# Nanobody variants against the FAD assembly factor SdhE

The nanobody covers a mostly helical surface of SdhE, an FAD assembly factor from Alphaproteobacteria. The patch runs from the N terminus along a helix bearing leucine, tyrosine and basic side chains, then crosses to another helix and the loop after it.

Target sequence: MTEPIELKRKRLLYRSKYCGNKEMDLILGTFAERNLETLSELQLNRYDELIRTPDLDLYDWIIGRKPVPPEFDHDVMKLLQAFKFYVERSESY

Starting binder: QVQLVESGGGLVQAGGSLRLSCAASGRTSLIDLVGWFRQAPGKEREFVAVVRWKGGSTDYAHSVKGRFTISRDNAKNTVYLQMNSLKPEDTAVYYCAVILDTKYDPPTVYWGQGTQVTVSS

A model of the two together, with the target as the first chain:
């Protein structure tokens, strides 16, 4: 039997807030708090695959330092890329 | 690699109480979430309650809030569902589910075999 969507959302929220890197915890945690309840199950699965990638690769894809691999260049990646700019602008002053 | 045993089901009159247990054994060190689900005949399985193994935070379906309480005993690797003020619509097979999670691997889900709860009017 597959993972129930209710448990999937709770698991992903926790993983986003406590991934082990303070900068990524802030970016992913804030994104998850604002977005996971409205994502479709397909989008949740896409997010799940992304956050299981190494933090450095994921960060570089989000900020545009490295090209996004084709398998991850989907709607959830685009949401993360747009969201990341909000966090960095808060620290510029 | 994780085995789950539910117990505590049975027949009870409306307004009564039951306490369900879900005992986990095997490779339990990676447990992240333990949840209860139920399935009535002819209906889809529905969420009832969940507890996070570390920290103990809980959540409930609206239909059971205030009547059901989920709790855990980490020393016994057991999760409980205290069901009070039972109604005939609570009649179902109750399943526990355990999520094992790590950072880099897809989560693994284990389900128990279920325990029948029947609430008579």
């Amino acid at each position: 039997m597959t993972e129930p969507i209710e448990l999937k959302r709770k698991r992903l929220l926790y993983r986003s807030k406590y991934c082990g890197n303070k900068e990524m915890d802030l970016i992913l945690g804030t994104f998850a708090e604002r977005n996971l309840e409205t994502l479709s199950e397909l989008q949740l699965n896409r997010y799940d695959e992304l956050i299981r990638t190494p933090d450095l690769d994921l960060y570089d894809w989000i900020i545009g330092r490295k090209p996004v691999p084709p398998e991850f260049d989907h709607d959830v990646m685009k949401l993360l890329q747009a969201f990341k700019f909000y966090v960095e602008r808060s620290e510029s002053y | 690699q994780v085995q789950l045993v539910e117990s505590g089901g049975g027949l009870v009159q409306a307004g009564g109480s039951l306490r369900l247990s879900c005992a986990a054994s095997g490779r339990t060190s990676l447990i992240d979430l333990v949840g209860w689900f139920r399935q009535a005949p002819g209906k889809e399985r529905e969420f009832v309650a969940v507890v996070r193994w570390k920290g103990g935070s809980t959540d409930y379906a609206h239909s059971v809030k205030g009547r059901f309480t989920i709790s855990r005993d980490n020393a016994k690797n057991t999760v409980y569902l205290q069901m009070n003020s039972l109604k005939p619509e609570d009649t179902a097979v109750y399943y526990c589910a355990v999520i094992l999670d790590t950072k880099y691997d897809p989560p693994t889900v284990y389900w128990g075999q279920g325990t029948q709860v029947t609430v008579s009017s």

All structures and effects on binding described here are computed, not measured. Numbering is sequential along each chain and follows no antibody scheme. Every swap is in the binder, and each variant is compared with the baseline, the best design up to that point.

## 1. K103T

K103T in CDR3 has a strongly unfavorable predicted effect on binding. The lysine forms a salt bridge with target D55 and a hydrogen bond to the backbone of target C19. Threonine is uncharged and probably too short to replace these links, and the variant cannot be placed reliably on the target.

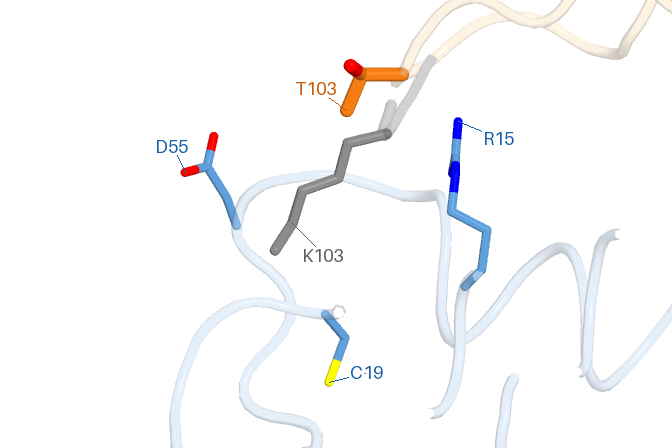
K103T near target R15, C19 and D55, with the old side chain gray, the new one orange and target residues blue. Throughout, dashed lines are the polar contacts of just the one model drawn; the text follows the consensus of the predictions, so the two can differ.

## 2. D105W

Following D105W in CDR3, predicted affinity falls sharply from the baseline. The aspartate only grazes target R52, yet with tryptophan no dependable binding mode emerges. The loop may need aspartate for its shape or for its charge near that arginine.

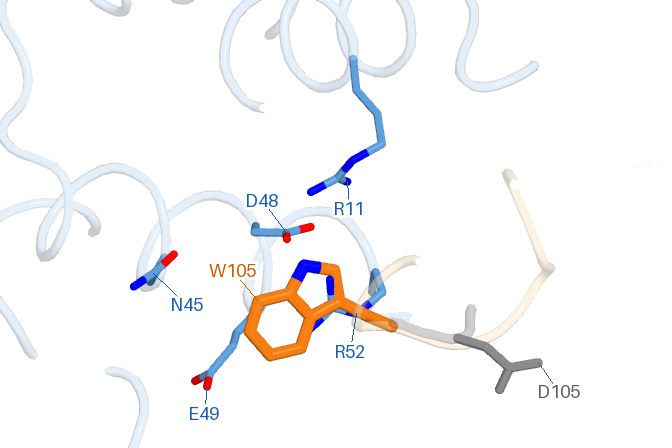
D105W laid onto the baseline's pose, with target R11, D48, E49 and R52.

## 3. T102D

T102D in CDR3 is modelled as an affinity-neutral change. The threonine's backbone hydrogen-bonds to target R15, whereas aspartate only brushes that residue. The bond may matter little, or the added negative charge may offset its loss. The baseline stays.

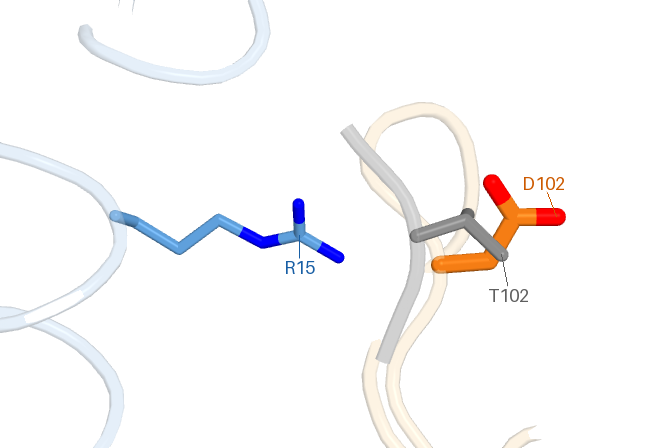
T102D beside target R15.

## 4. I99Y and D101G

When I99Y and D101G are introduced into CDR3, predicted binding is greatly weakened. Binder I99 rests against target E3 and L7, and binder D101 forms salt bridges with target R11 and R15. The variant has no convincing pose. Crowding by tyrosine, lost charge pairing or glycine's flexibility could each contribute.

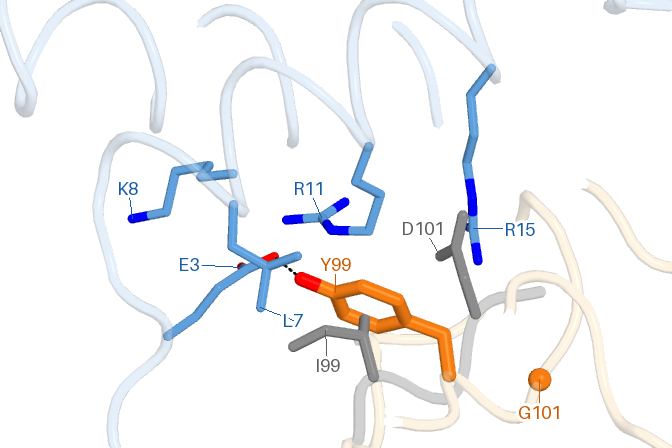
I99Y and D101G with target E3, L7, R11 and R15.

## 5. D32T and P106R

With D32T in CDR1 and P106R in CDR3, computed affinity comes out behind the baseline. Position 32 loses its faint contact with target R11, and the proline's packing against target R52 dwindles to a graze, possibly because the arginines repel. Binder K103 gains contact with target R15, but the binder's own R52 loses its hydrogen bond to the target K10 backbone. Neither swap can be singled out.

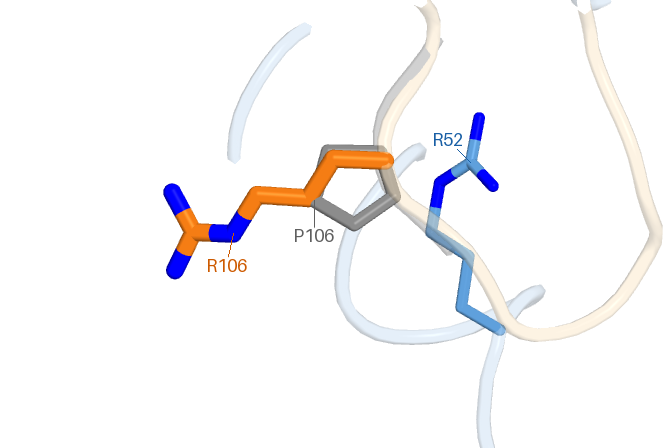
P106R beside target R52.

## 6. L33M

The predicted effect of L33M in CDR1 is unfavorable. Methionine keeps leucine's contacts with target L7 and R11 and also reaches K10. CDR3 gains a salt bridge and backbone hydrogen bonds to target R52, but binder I99, K103 and P106 lose their contacts with target E3, C19 and R52, respectively. The longer side chain may shift the loop into a poorer fit.

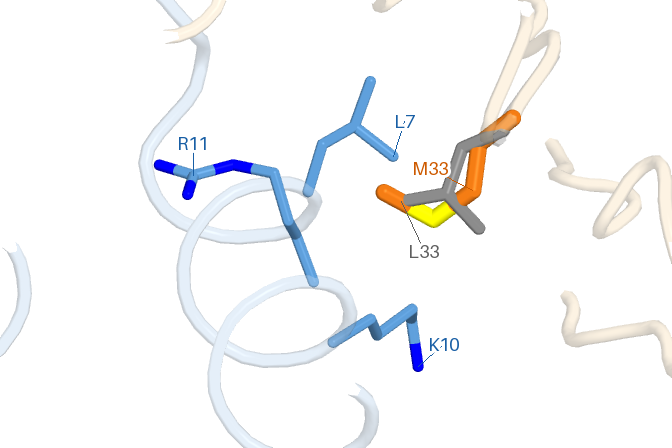
L33M against target L7, K10 and R11.

## 7. D105G

Expected affinity decreases following D105G in CDR3. Aspartate's marginal contact with target R52 does little to explain why the variant's placement becomes uncertain. Since glycine and tryptophan both lose, bulk alone is an unlikely cause, and aspartate may help organize the loop.

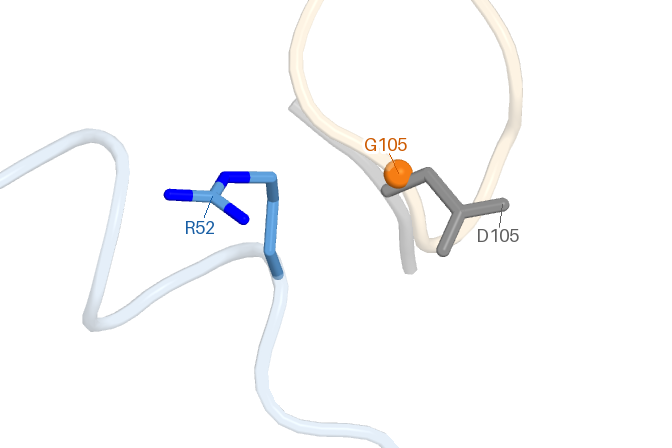
D105G beside target R52.

## 8. L33V and R52N

L33V in CDR1 with R52N in CDR2 is predicted to enhance affinity. Valine retains the packing against target L7 and R11 and adds K10. Asparagine preserves the hydrogen bond to the target K10 backbone and the contact with Y14, and now packs against K10 too.

Binder D32 settles against target R11 and pairs with R15, while binder S57 hydrogen-bonds to target K10. Binder T102, K103 and P106 give up links to target R15, C19 and R52, respectively. Smaller side chains and less positive charge may let the basic helix sit closer, though the swaps cannot be credited separately. Both enter the baseline.

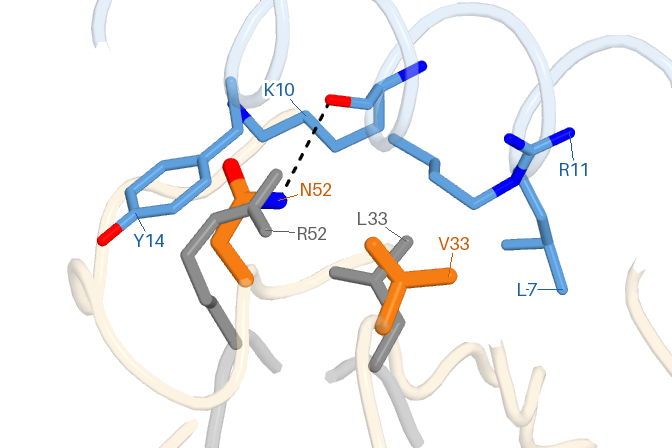
L33V and R52N with target L7, K10, R11 and Y14.

## 9. I99L and P107E

When I99L and P107E are made in CDR3, modelled binding is much weaker. In the baseline, I99 lies against target E3 and L7, and P107 against target E3 and R11. No reliable complex emerges for the variant. Altered branching, loss of proline's rigidity or an acid near target E3 could be responsible.

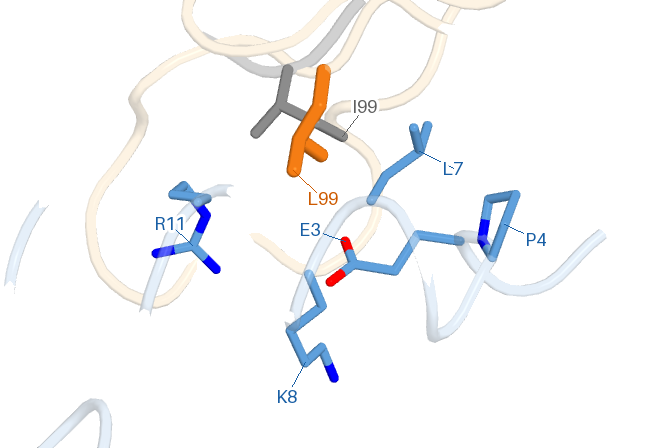
I99L among target E3, P4, L7 and R11.

## 10. P107L

The predicted affinity of P107L comes out far behind the baseline. The proline that meets target E3 and R11 is gone, and the binder's position becomes uncertain. Leucine is also nonpolar, which suggests that proline's compact ring or its restraint of CDR3 is what matters.

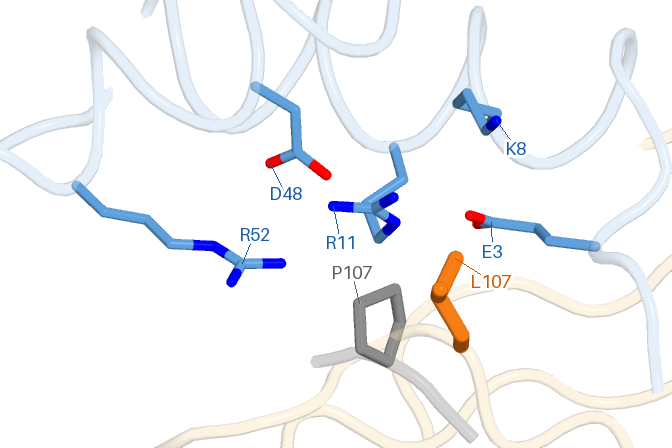
P107L with target E3, R11, D48 and R52.

## 11. D32E and N52R

D32E in CDR1 with N52R in CDR2 has a strongly unfavorable computed effect on binding. Binder D32 engages target R11 and R15, and binder N52 engages target K10 and Y14. Lengthening both side chains leaves no trustworthy pose. Arginine was accommodated at 52 in the starting design, so the cause may be glutamate, or the combination with binder V33.

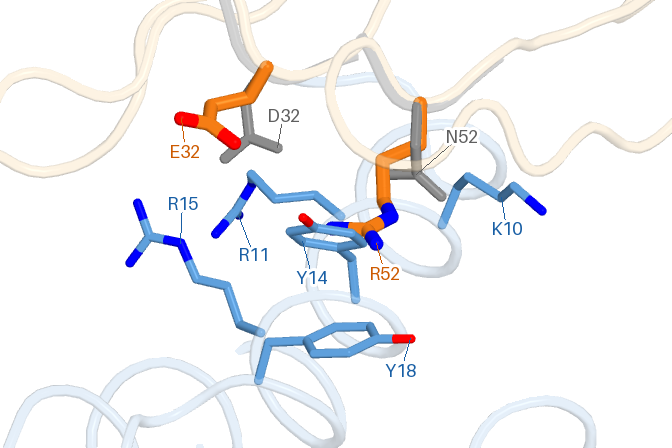
D32E and N52R laid onto the baseline's pose, with target K10, R11, Y14 and R15.

## 12. S57I

Following S57I in CDR2, predicted affinity decreases. Serine hydrogen-bonds to target K10, while isoleucine only skims target K10 and K17. The lost polar contact apparently goes uncompensated.

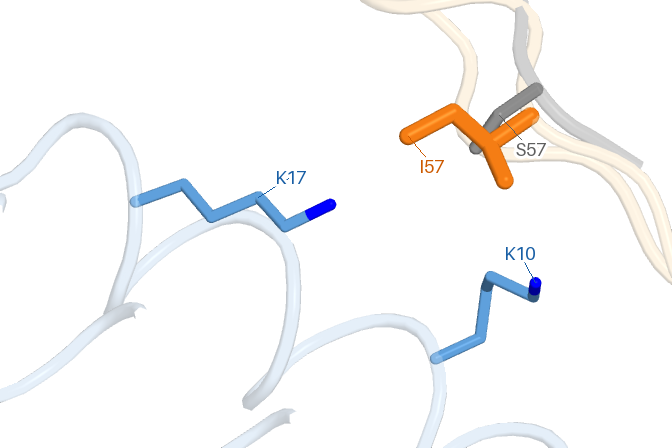
S57I near target K10 and K17.

## 13. S57Y

S57Y is modelled as an affinity-reducing change. Tyrosine packs against target Y14 but gives up the hydrogen bond to K10. Binder D59 also comes near the like-charged target E37, and binder W111 leaves target M1. Together with S57I, this suggests that a small polar side chain suits the position.

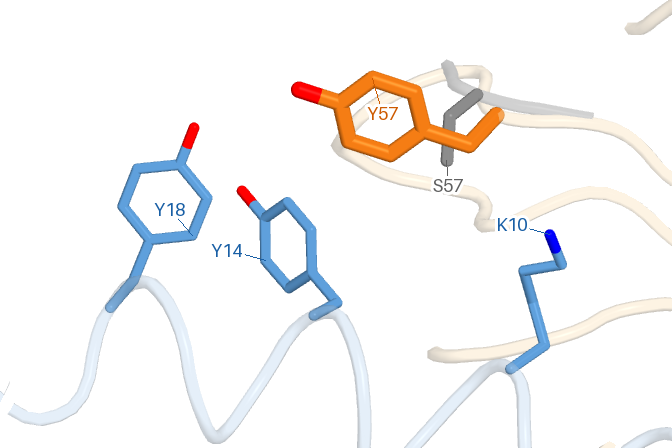
S57Y with target K10, Y14 and Y18.

## 14. D32Q

When D32Q is introduced into CDR1, predicted binding is essentially unchanged. Aspartate's packing against target R11 and salt bridge with R15 give way to glancing contacts with target Y14 and R15. The bridge therefore seems dispensable, although the baseline keeps D32.

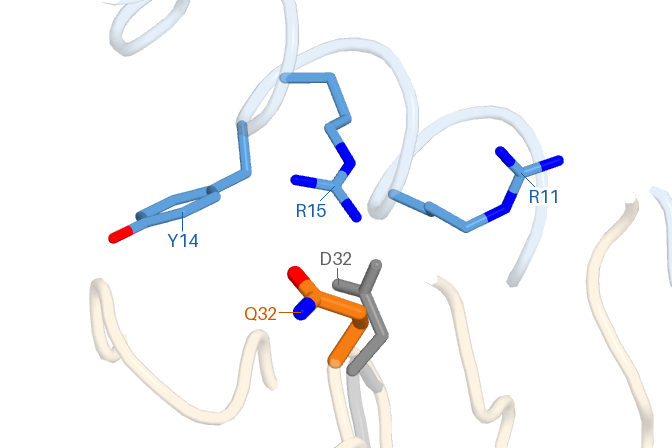
D32Q near target R11, Y14 and R15.

## 15. I99V

The computed affinity of I99V in CDR3 comes out ahead of the baseline. Valine meets target E3 and L7 as isoleucine does, while binder P107 and V109 lose contact with target E3 and P4, respectively. The contacts do not explain the gain, though a smaller β-branched side chain may fit more easily. V99 is carried forward.

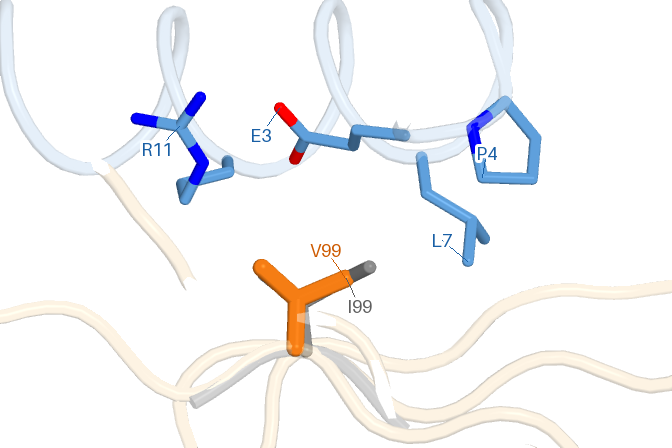
I99V among target E3, P4, L7 and R11.

## 16. G55Y

The predicted effect of G55Y in CDR2 is neutral. Glycine hardly reaches target Y14, whereas tyrosine lies against target Y14 and Y18. The added packing may be offset by the loss of glycine's backbone freedom. The baseline keeps G55.

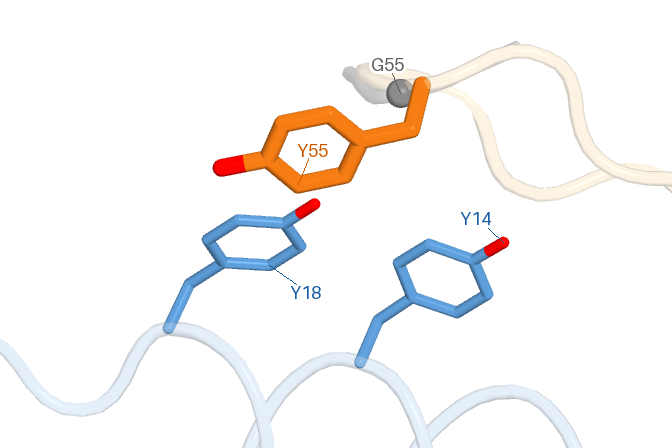
G55Y beside target Y14 and Y18.

## 17. D101S

Following D101S in CDR3, predicted affinity increases. Aspartate packs against target R11 and forms salt bridges with target R11, R15 and R52. Serine instead hydrogen-bonds to target R15 through both side chain and backbone.

Further along the loop, binder K103 gains hydrogen bonds to the backbone of target I51 and T53, and binder Y104 meets target P54. Binder D105 loses its backbone bond to target R52. The loop may sit better once released from the arginines, and S101 joins the baseline.

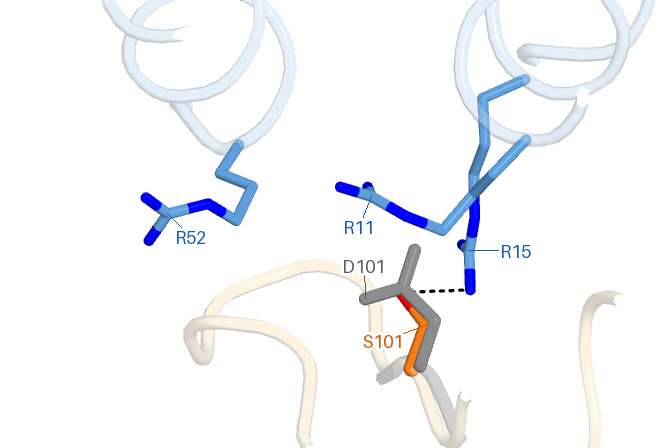
D101S with target R11, R15 and R52.

## The final design and what the target wants

The best design carries L33V, R52N, I99V and D101S. It is predicted to bind far better than the start, with a confidently modelled interface.

Final binder: QVQLVESGGGLVQAGGSLRLSCAASGRTSLIDVVGWFRQAPGKEREFVAVVNWKGGSTDYAHSVKGRFTISRDNAKNTVYLQMNSLKPEDTAVYYCAVVLSTKYDPPTVYWGQGTQVTVSS

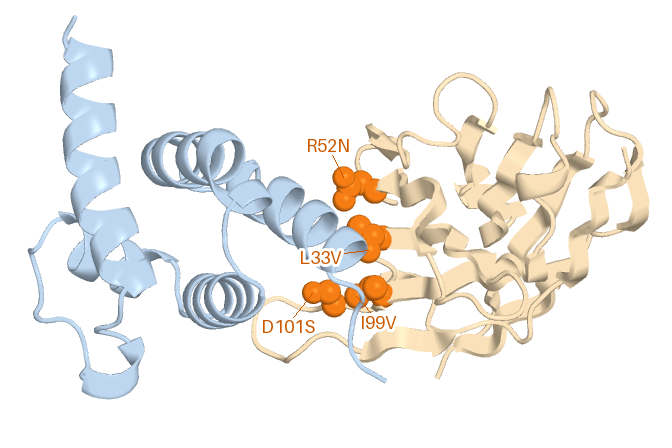
The final complex, with the target pale blue, the binder pale orange and side chains that differ from the start as orange spheres.

The predictions favor compact nonpolar side chains around target L7: valines at binder 33, 50 and 99. Beside them, the framework aromatics F37, F47 and W111 cover the target's N-terminal stretch. Along the basic helix, short hydrogen-bonding residues fare well, with binder N52 and S57 facing target K10 and binder S101 facing target R15. In CDR3, the predictions favor keeping K103 to reach target D55, P107 against target R11, and D105 despite its sparse contacts.

They argue against methionine at binder 33, bulky residues at 57, and lengthening 32 and 52 together. More contact is not enough by itself: aromatic packing at 55 brings no predicted gain, the salt bridge at 32 appears optional, and at 101 a neutral serine is favored over an aspartate surrounded by arginines.